User: The target is an F-box and FNIP repeat-containing protein from an unclassified Moumouvirus.

Target sequence: MDFQYDDIWFIIINLLKDKDKVNLFTTCKYLRSFHNKIYYTDIHNYHKVKNLSFIKKINKIKYVDDGKEIPNIVNYLVITNFTFSVDIIPKNIKYLEMDLYKYFASKKFLTNKKVKIIITKPNIPSLSTINKYGGYLTPEGHGCGLLPRKFQNPNNY

Starting minibinder: NDLDELIEKAEKELYKLFKKIFKDKEKYELDDIPDEVLELIDDAFDAFYEALSEGGDLEEAEEKFEKYMKKAEEKLAEQ

The two are predicted to dock like this:
């Protein structure tokens, strides 16, 4: 009978948080051999993991939108720019994180129910970026300007 | 300048009311929030901006926002 310790170690490693998996893999050569055979379930930043040979074992790869092309391996997108167009979200995105008022401004354009939406509470920098530089006013010339004109008056955007 | 100052003041008051309702949680999955609660929050935003744009009365805008957010909190508690 060929009982392998590998099966027991797969069970043990899969019970660990990713940081504990990594710490375990530094202890000896035998345990290090599992590093590319198991899945990593925590959220990991794209720029920290982009050069790993086992990147396909990472379940949640997070990218904060910076105006550049979003890598195909990314499946967790963070929107921080209010002017980001939610109707062109890459197909591989499974998780979309945005602040609450960006959600309400964009919700009629969020038609893909397969994407999980994660709402963050607004912070003062996020609320203020639209009003001070955009000139978004109500037709009466008085308003918060928290939403771009295209979301407040959809008749010509 | 006075309009900019009013807008910043309104944003700070709106943020303060959000903190009262959402407390210290950093993130919410949208699916964990009932649609009726989300609709009431949307109504709160609409009422706030309408009151602010019509007369610039921060107290009236805050009062209307708080009214709808209180209804949203009550609806959430019914779950």
């Amino acid at each position: 009978m060929d009982f392998q310790y590998d099966d027991i170690w797969f069970i043990i490693i899969n019970l660990l948080k990713d940081k504990d998996k990594v710490n375990l893999f530094t202890t000896c050569k035998y345990l290090r051999s599992f590093h590319n055979k198991i899945y990593y379930t925590d959220i990991h930043n794209y720029h920290k993991v982009k050069n790993l040979s086992f990147i396909k074992k990472i379940n949640k790869i997070k990218y904060v939108d910076d105006g550049k092309e979003i890598p195909n391996i990314v499946n967790y997108l963070v929107i921080t720019n209010f002017t980001f167009s939610v109707d062109i979200i890459p197909k591989n995105i499974k998780y979309l994180e945005m602040d609450l008022y960006k959600y309400f401004a964009s919700k009629k354009f969020l038609t893909n129910k397969k994407v999980k939406i994660i709402i963050t509470k607004p912070n003062i920098p996020s609320l203020s970026t639209i009003n001070k530089y955009g000139g978004y006013l109500t037709p009466e010339g008085h308003g918060c300007g928290l939403l771009p004109r295209k979301f407040q008056n959809p008749n010509n955007y | 300048n006075d309009l900019d100052e009013l807008i910043e003041k309104a944003e700070k008051e709106l943020y303060k009311l959000f903190k009262k309702i959402f407390k210290d949680k950093e993130k919410y999955e949208l699916d964990d929030i009932p649609d009726e609660v989300l609709e009431l929050i949307d109504d709160a935003f609409d009422a706030f901006y309408e009151a602010l744009s019509e007369g610039g009365d921060l107290e009236e805008a805050e009062e209307k926002f708080e009214k709808y957010m209180k209804k949203a909190e009550e609806k959430l508690a019914e779950q």

Reply: Every structure and outcome here is a computed prediction, not an experimental measurement.

User: Step one is L14N, in the binder's first helix, where Leu14 has no lasting target contact. What happens?

Reply: Predicted affinity is essentially unchanged, so the starting design remains the current lead. The binder shifts, but Asn14 finds no stable partner either.

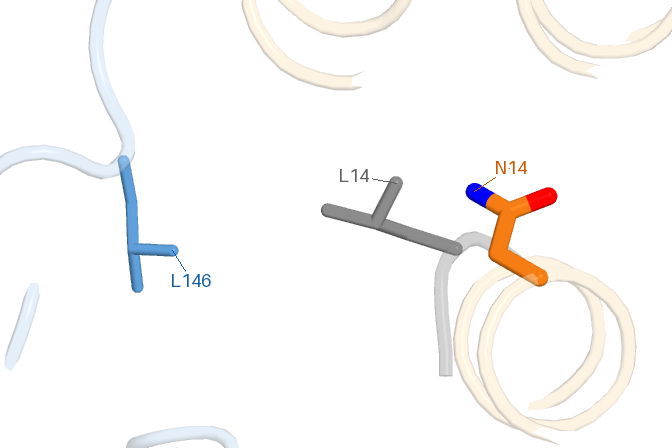
L14N near target Leu146, with the old side chain gray, the new one orange and target residues blue. Each close-up shows one of several predicted models, with close polar atoms joined by dashes; the discussion ignores those that don't recur across predictions.

User: What about F45R, in the second helix? Phe45 rests against target Tyr101 and Phe104.

Reply: The swap is predicted to strengthen binding and is kept. The binder repositions, and Arg45 lies against target Phe104 and Leu146, hydrogen-bonding to the backbone of Gly145 and Leu146. Arginine probably suits this spot because its long stem can pack while its tip reaches backbone oxygens.

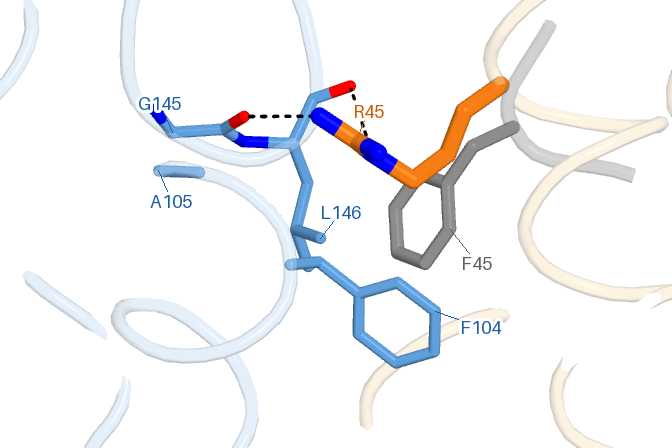
F45R by target Phe104, Gly145 and Leu146, with the old binder overlaid on the new pose.

User: Next is L3F, near the binder's N-terminus. Leu3 only grazes target Gln152.

Reply: It scores about level with the current lead and is not kept. Phe3 meets target Arg149 and Lys150, but extra contact with these flexible side chains seems worth little.

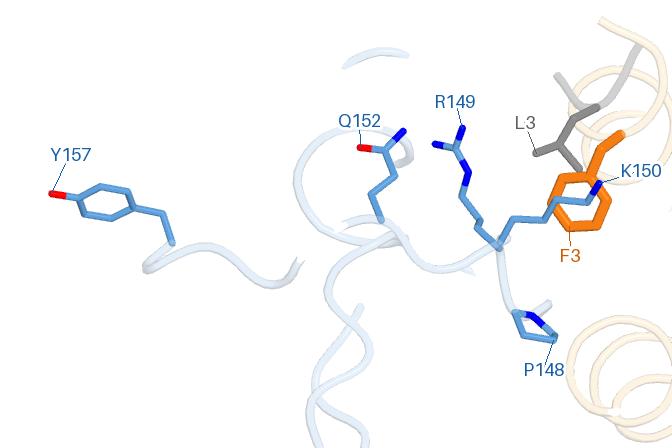
L3F near target Arg149, Lys150 and Gln152.

User: And F22Y? Phe22, in the first helix, lies along target residues Ile119 to Pro122.

Reply: Predicted affinity falls, so Phe22 stays. Tyr22 keeps those neighbors and hydrogen-bonds to the backbone of target Thr120, but binder Glu26 loses its salt bridge to target Lys121, and binder Ile7 leaves target Arg149. Accommodating the hydroxyl may cost more than its bond returns.

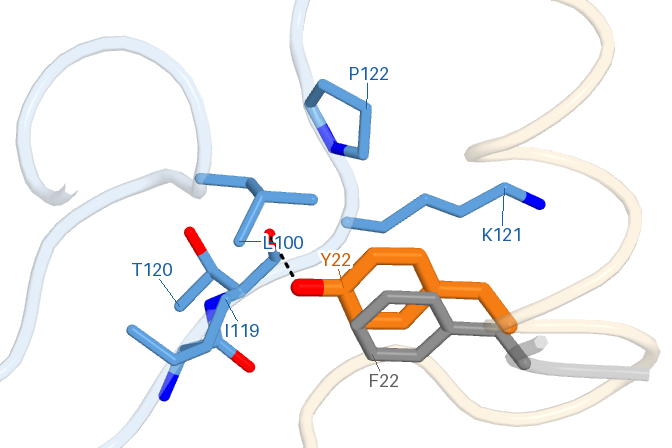
F22Y beside target Ile119, Thr120, Lys121 and Pro122.

User: How does L52N fare? Leu52, in the second helix, makes no consistent target contact.

Reply: This variant is predicted to bind more tightly and becomes the current lead. Asn52 sits against target Pro148, binder Tyr49 reaches target Leu147, and binder Arg45 hydrogen-bonds to the backbone of target Phe104. A compact polar residue may let this helix settle better.

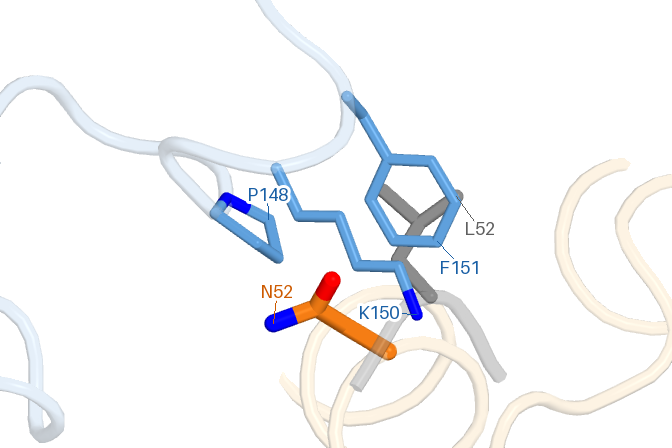
L52N near target Pro148, Lys150 and Phe151, with the old binder overlaid on the new pose.

User: Then comes D4E, in the first helix, where Asp4 brushes target Phe151.

Reply: The predicted effect is neutral, and Asp4 stays. Glu4 forms a salt bridge with target Lys150, but water may compete too well for such a pair to help.

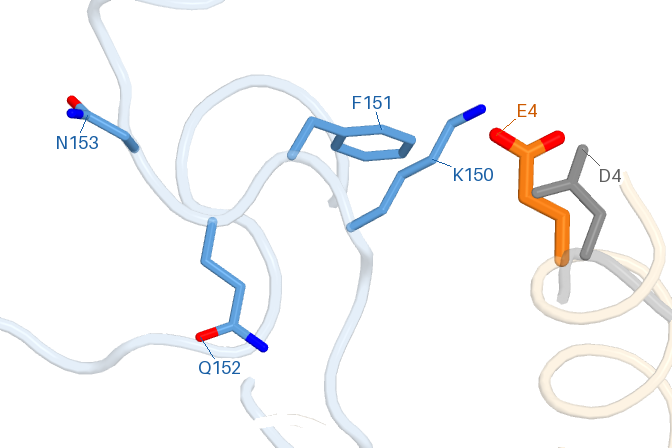
D4E near target Lys150 and Phe151.

User: What does L3F do on this newer lead, where Leu3 lightly touches target Lys150?

Reply: Again the score hardly moves, and the swap is dropped. Phe3 covers target Pro148, Arg149 and Lys150, so more contact need not mean a better prediction.

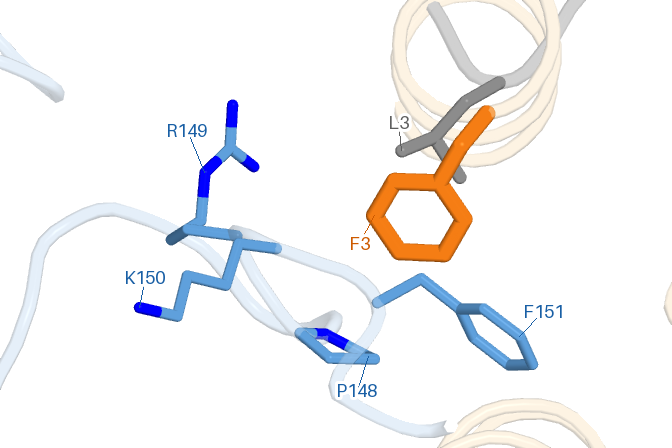
L3F beside target Pro148, Arg149 and Lys150.

User: And D4Q, replacing the aspartate that skims target Phe151?

Reply: Predicted binding holds steady, as does the lead. Gln4 just reaches target Asn131, Arg149 and Gln152, while binder Glu11 gains hydrogen bonds to the backbone of target Leu146 and Leu147. Charge at binder position 4 appears unimportant in this pose.

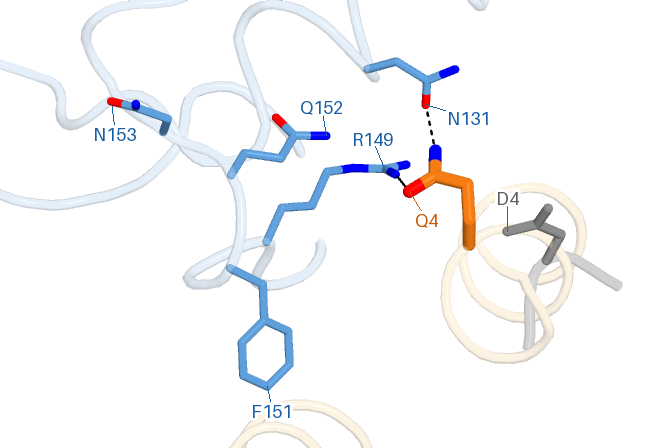
D4Q near target Asn131, Arg149 and Gln152.

User: Y28M is in the loop after the first helix. Tyr28 shares a backbone hydrogen bond with target Ile119.

Reply: The result is superior by the score and carries forward. Met28 keeps that bond and also packs against Ile119, as binder Ile33 now does. A flexible, nonpolar chain plausibly fits this strand better than a rigid ring.

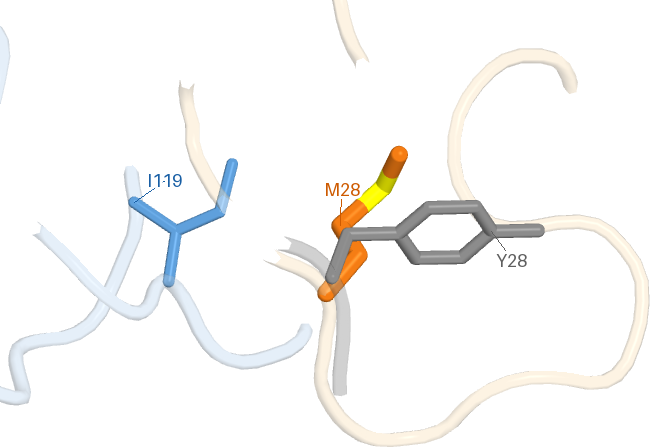
Y28M beside target Ile119.

User: This step combines F22L and S53E. Phe22 touches target Ile119, Thr120 and Lys121, while loop residue Ser53 has no regular partner.

Reply: Predicted affinity rises, and both swaps are kept. Leu22 has the same neighbors, and Glu53 makes no lasting contact. Binder Glu11 hydrogen-bonds to the backbone of target Leu146 and Leu147, while binder Met28 and Ile33 lose their packing on target Ile119. Neither swap can be credited alone, and the contacts give no clear explanation.

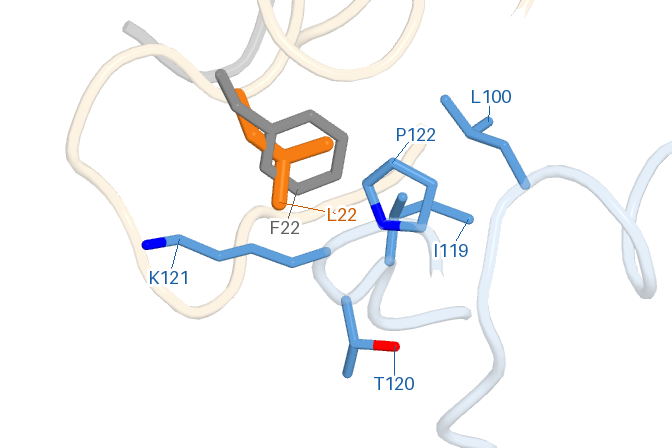
F22L beside target Ile119, Thr120 and Lys121.

User: What about F48Y? Phe48, in the second helix, leans on target Leu147 and Pro148.

Reply: Predicted affinity is much the same, so Phe48 stays. Tyr48 has the same partners. Binder Tyr49 gains a hydrogen bond to the backbone of target Gly145, while binder Glu11 loses its bonds to that loop, perhaps an even trade.

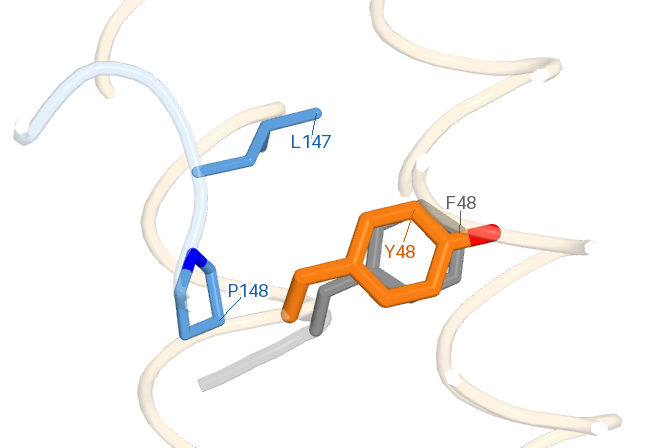
F48Y against target Leu147 and Pro148.

User: Now M28S, where the backbone of Met28 pairs with target Ile119.

Reply: It is predicted to weaken binding sharply and is discarded. No reliable pose emerges. Serine has the same backbone, so the bulk of methionine or tyrosine may be what holds this loop in shape.

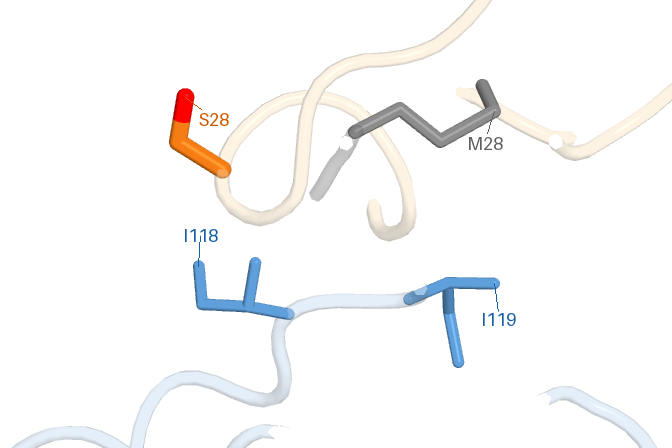
M28S near target Ile118 and Ile119, with the variant overlaid on the earlier pose.

User: E11L is in the first helix. Glu11 hydrogen-bonds to the backbone of target Leu146 and Leu147 and forms a salt bridge with Arg149.

Reply: The predicted effect is positive, making this the current lead. Leu11 packs against target Tyr101 and Pro125, with a backbone hydrogen bond to Tyr101. Binder Asp4, Ile7 and Glu8 gather around target Leu127, while some packing on target Leu146 and Leu147 is lost. Covering a hydrophobic patch likely outweighs the polar bonds given up.

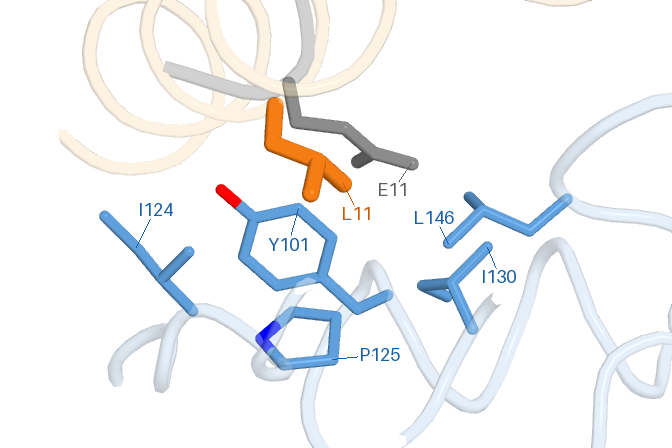
E11L near target Tyr101, Pro125 and Leu146, with the old binder overlaid on the new pose.

User: How about L14Y with I41T? Leu14 now contacts target Tyr101, and Ile41, in the second helix, contacts target Phe104.

Reply: The pair is predicted to bind more weakly and is set aside. Tyr14 touches target Tyr101 and Leu146, and Thr41 still meets Phe104. However, binder Asp42 and Arg45 stop packing on Phe104, and Arg45 loses its bond to Leu146. Either a crowding tyrosine or a smaller, more polar threonine could be responsible.

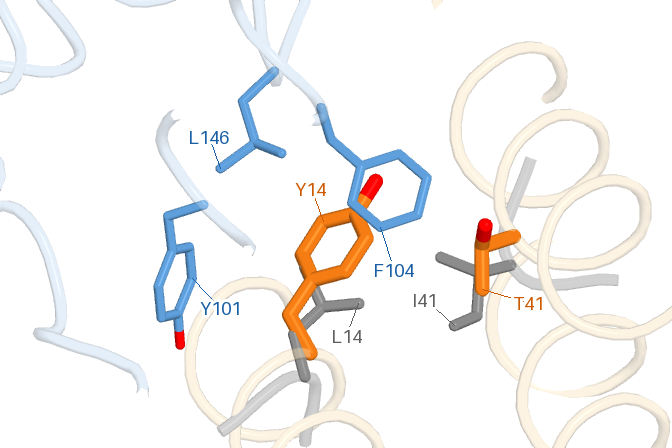
L14Y and I41T near target Tyr101, Phe104 and Leu146.

User: And D4Y with E29N? Asp4 sits against target Leu127, and loop residue Glu29 forms a salt bridge with target Lys116.

Reply: Predicted affinity falls steeply, so neither is kept. The binder's placement is too uncertain to read contacts. Added bulk at position 4 or the missing charge at 29 might be the cause, but this step cannot separate them.

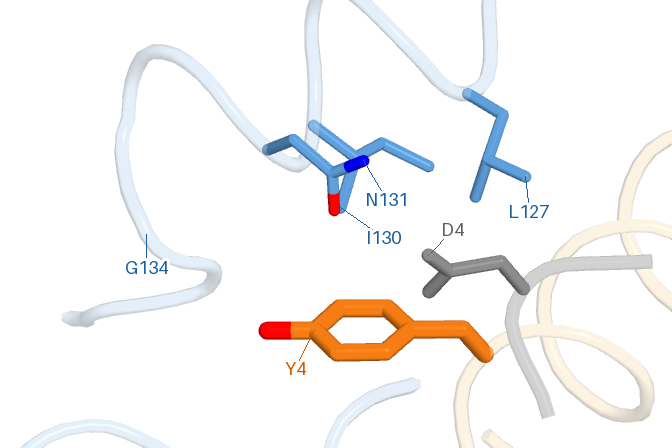
D4Y near target Leu127, Ile130 and Asn131.

User: What does K25I do? Lys25, in the binder's loop, makes only glancing contact with target Lys121.

Reply: It is far inferior by the score, with no trustworthy pose, and Lys25 stays. So light a contact doesn't explain the drop; a branched, hydrophobic residue may disturb the loop's shape.

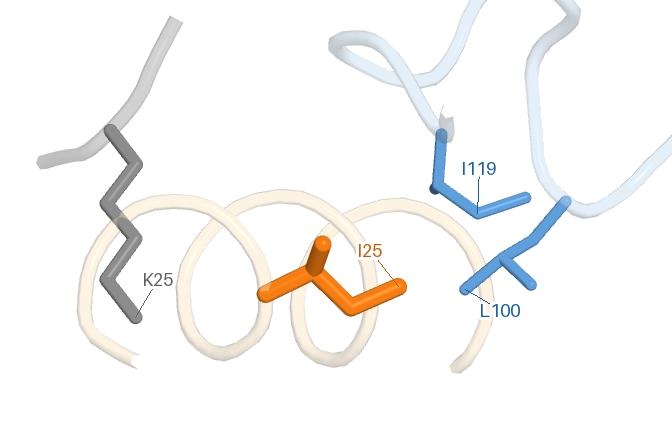
K25I near target Leu100 and Ile119, with the variant overlaid on the earlier pose.

User: Which design comes out best?

Reply: The one carrying E11L, F22L, Y28M, F45R, L52N and S53E. It is predicted to bind far more tightly than the start, with a confidently modelled interface.

Final sequence: NDLDELIEKALKELYKLFKKILKDKEKMELDDIPDEVLELIDDARDAFYEANEEGGDLEEAEEKFEKYMKKAEEKLAEQ

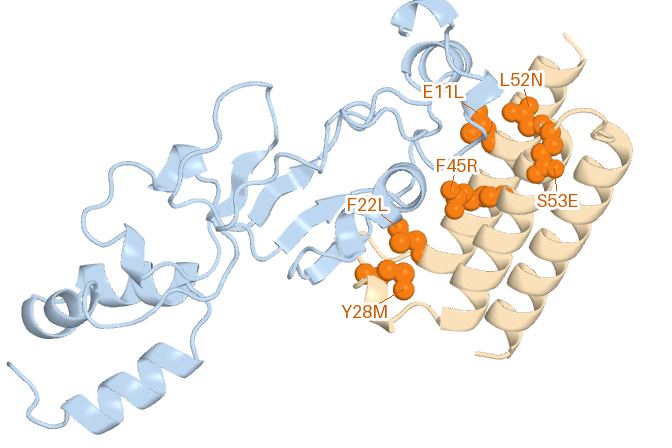
The final complex, with the target pale blue, the binder pale orange and the changed side chains as orange spheres.

User: So what does this target want from a binder?

Reply: The predictions favor hydrophobic cover for target Leu100, Tyr101, Phe104, Pro122 and Pro125, supplied by binder Leu11, Leu14, Tyr15, Phe18 and Ile41. They favor arginine at binder position 45, bonding to the backbone of target Phe104, Gly145 and Leu146, and a small polar residue at 52, joining binder Phe48 and Tyr49 around target Pro148.

In the favored loop, binder Met28 and Leu30 pair through their backbones with target Ile119 and Ile117, and methionine does best of the residues tried at 28. Salt bridges link binder Lys27 to target Glu97, binder Glu29 and Asp31 to target Lys116, and binder Asp42 to target Lys107, though none is tested alone.

The predictions argue against serine at binder position 28, isoleucine at 25, tyrosine at 22, and the pairs L14Y with I41T and D4Y with E29N. Extra contacts from positions 3 and 4 to target Arg149 or Lys150 bring no predicted gain.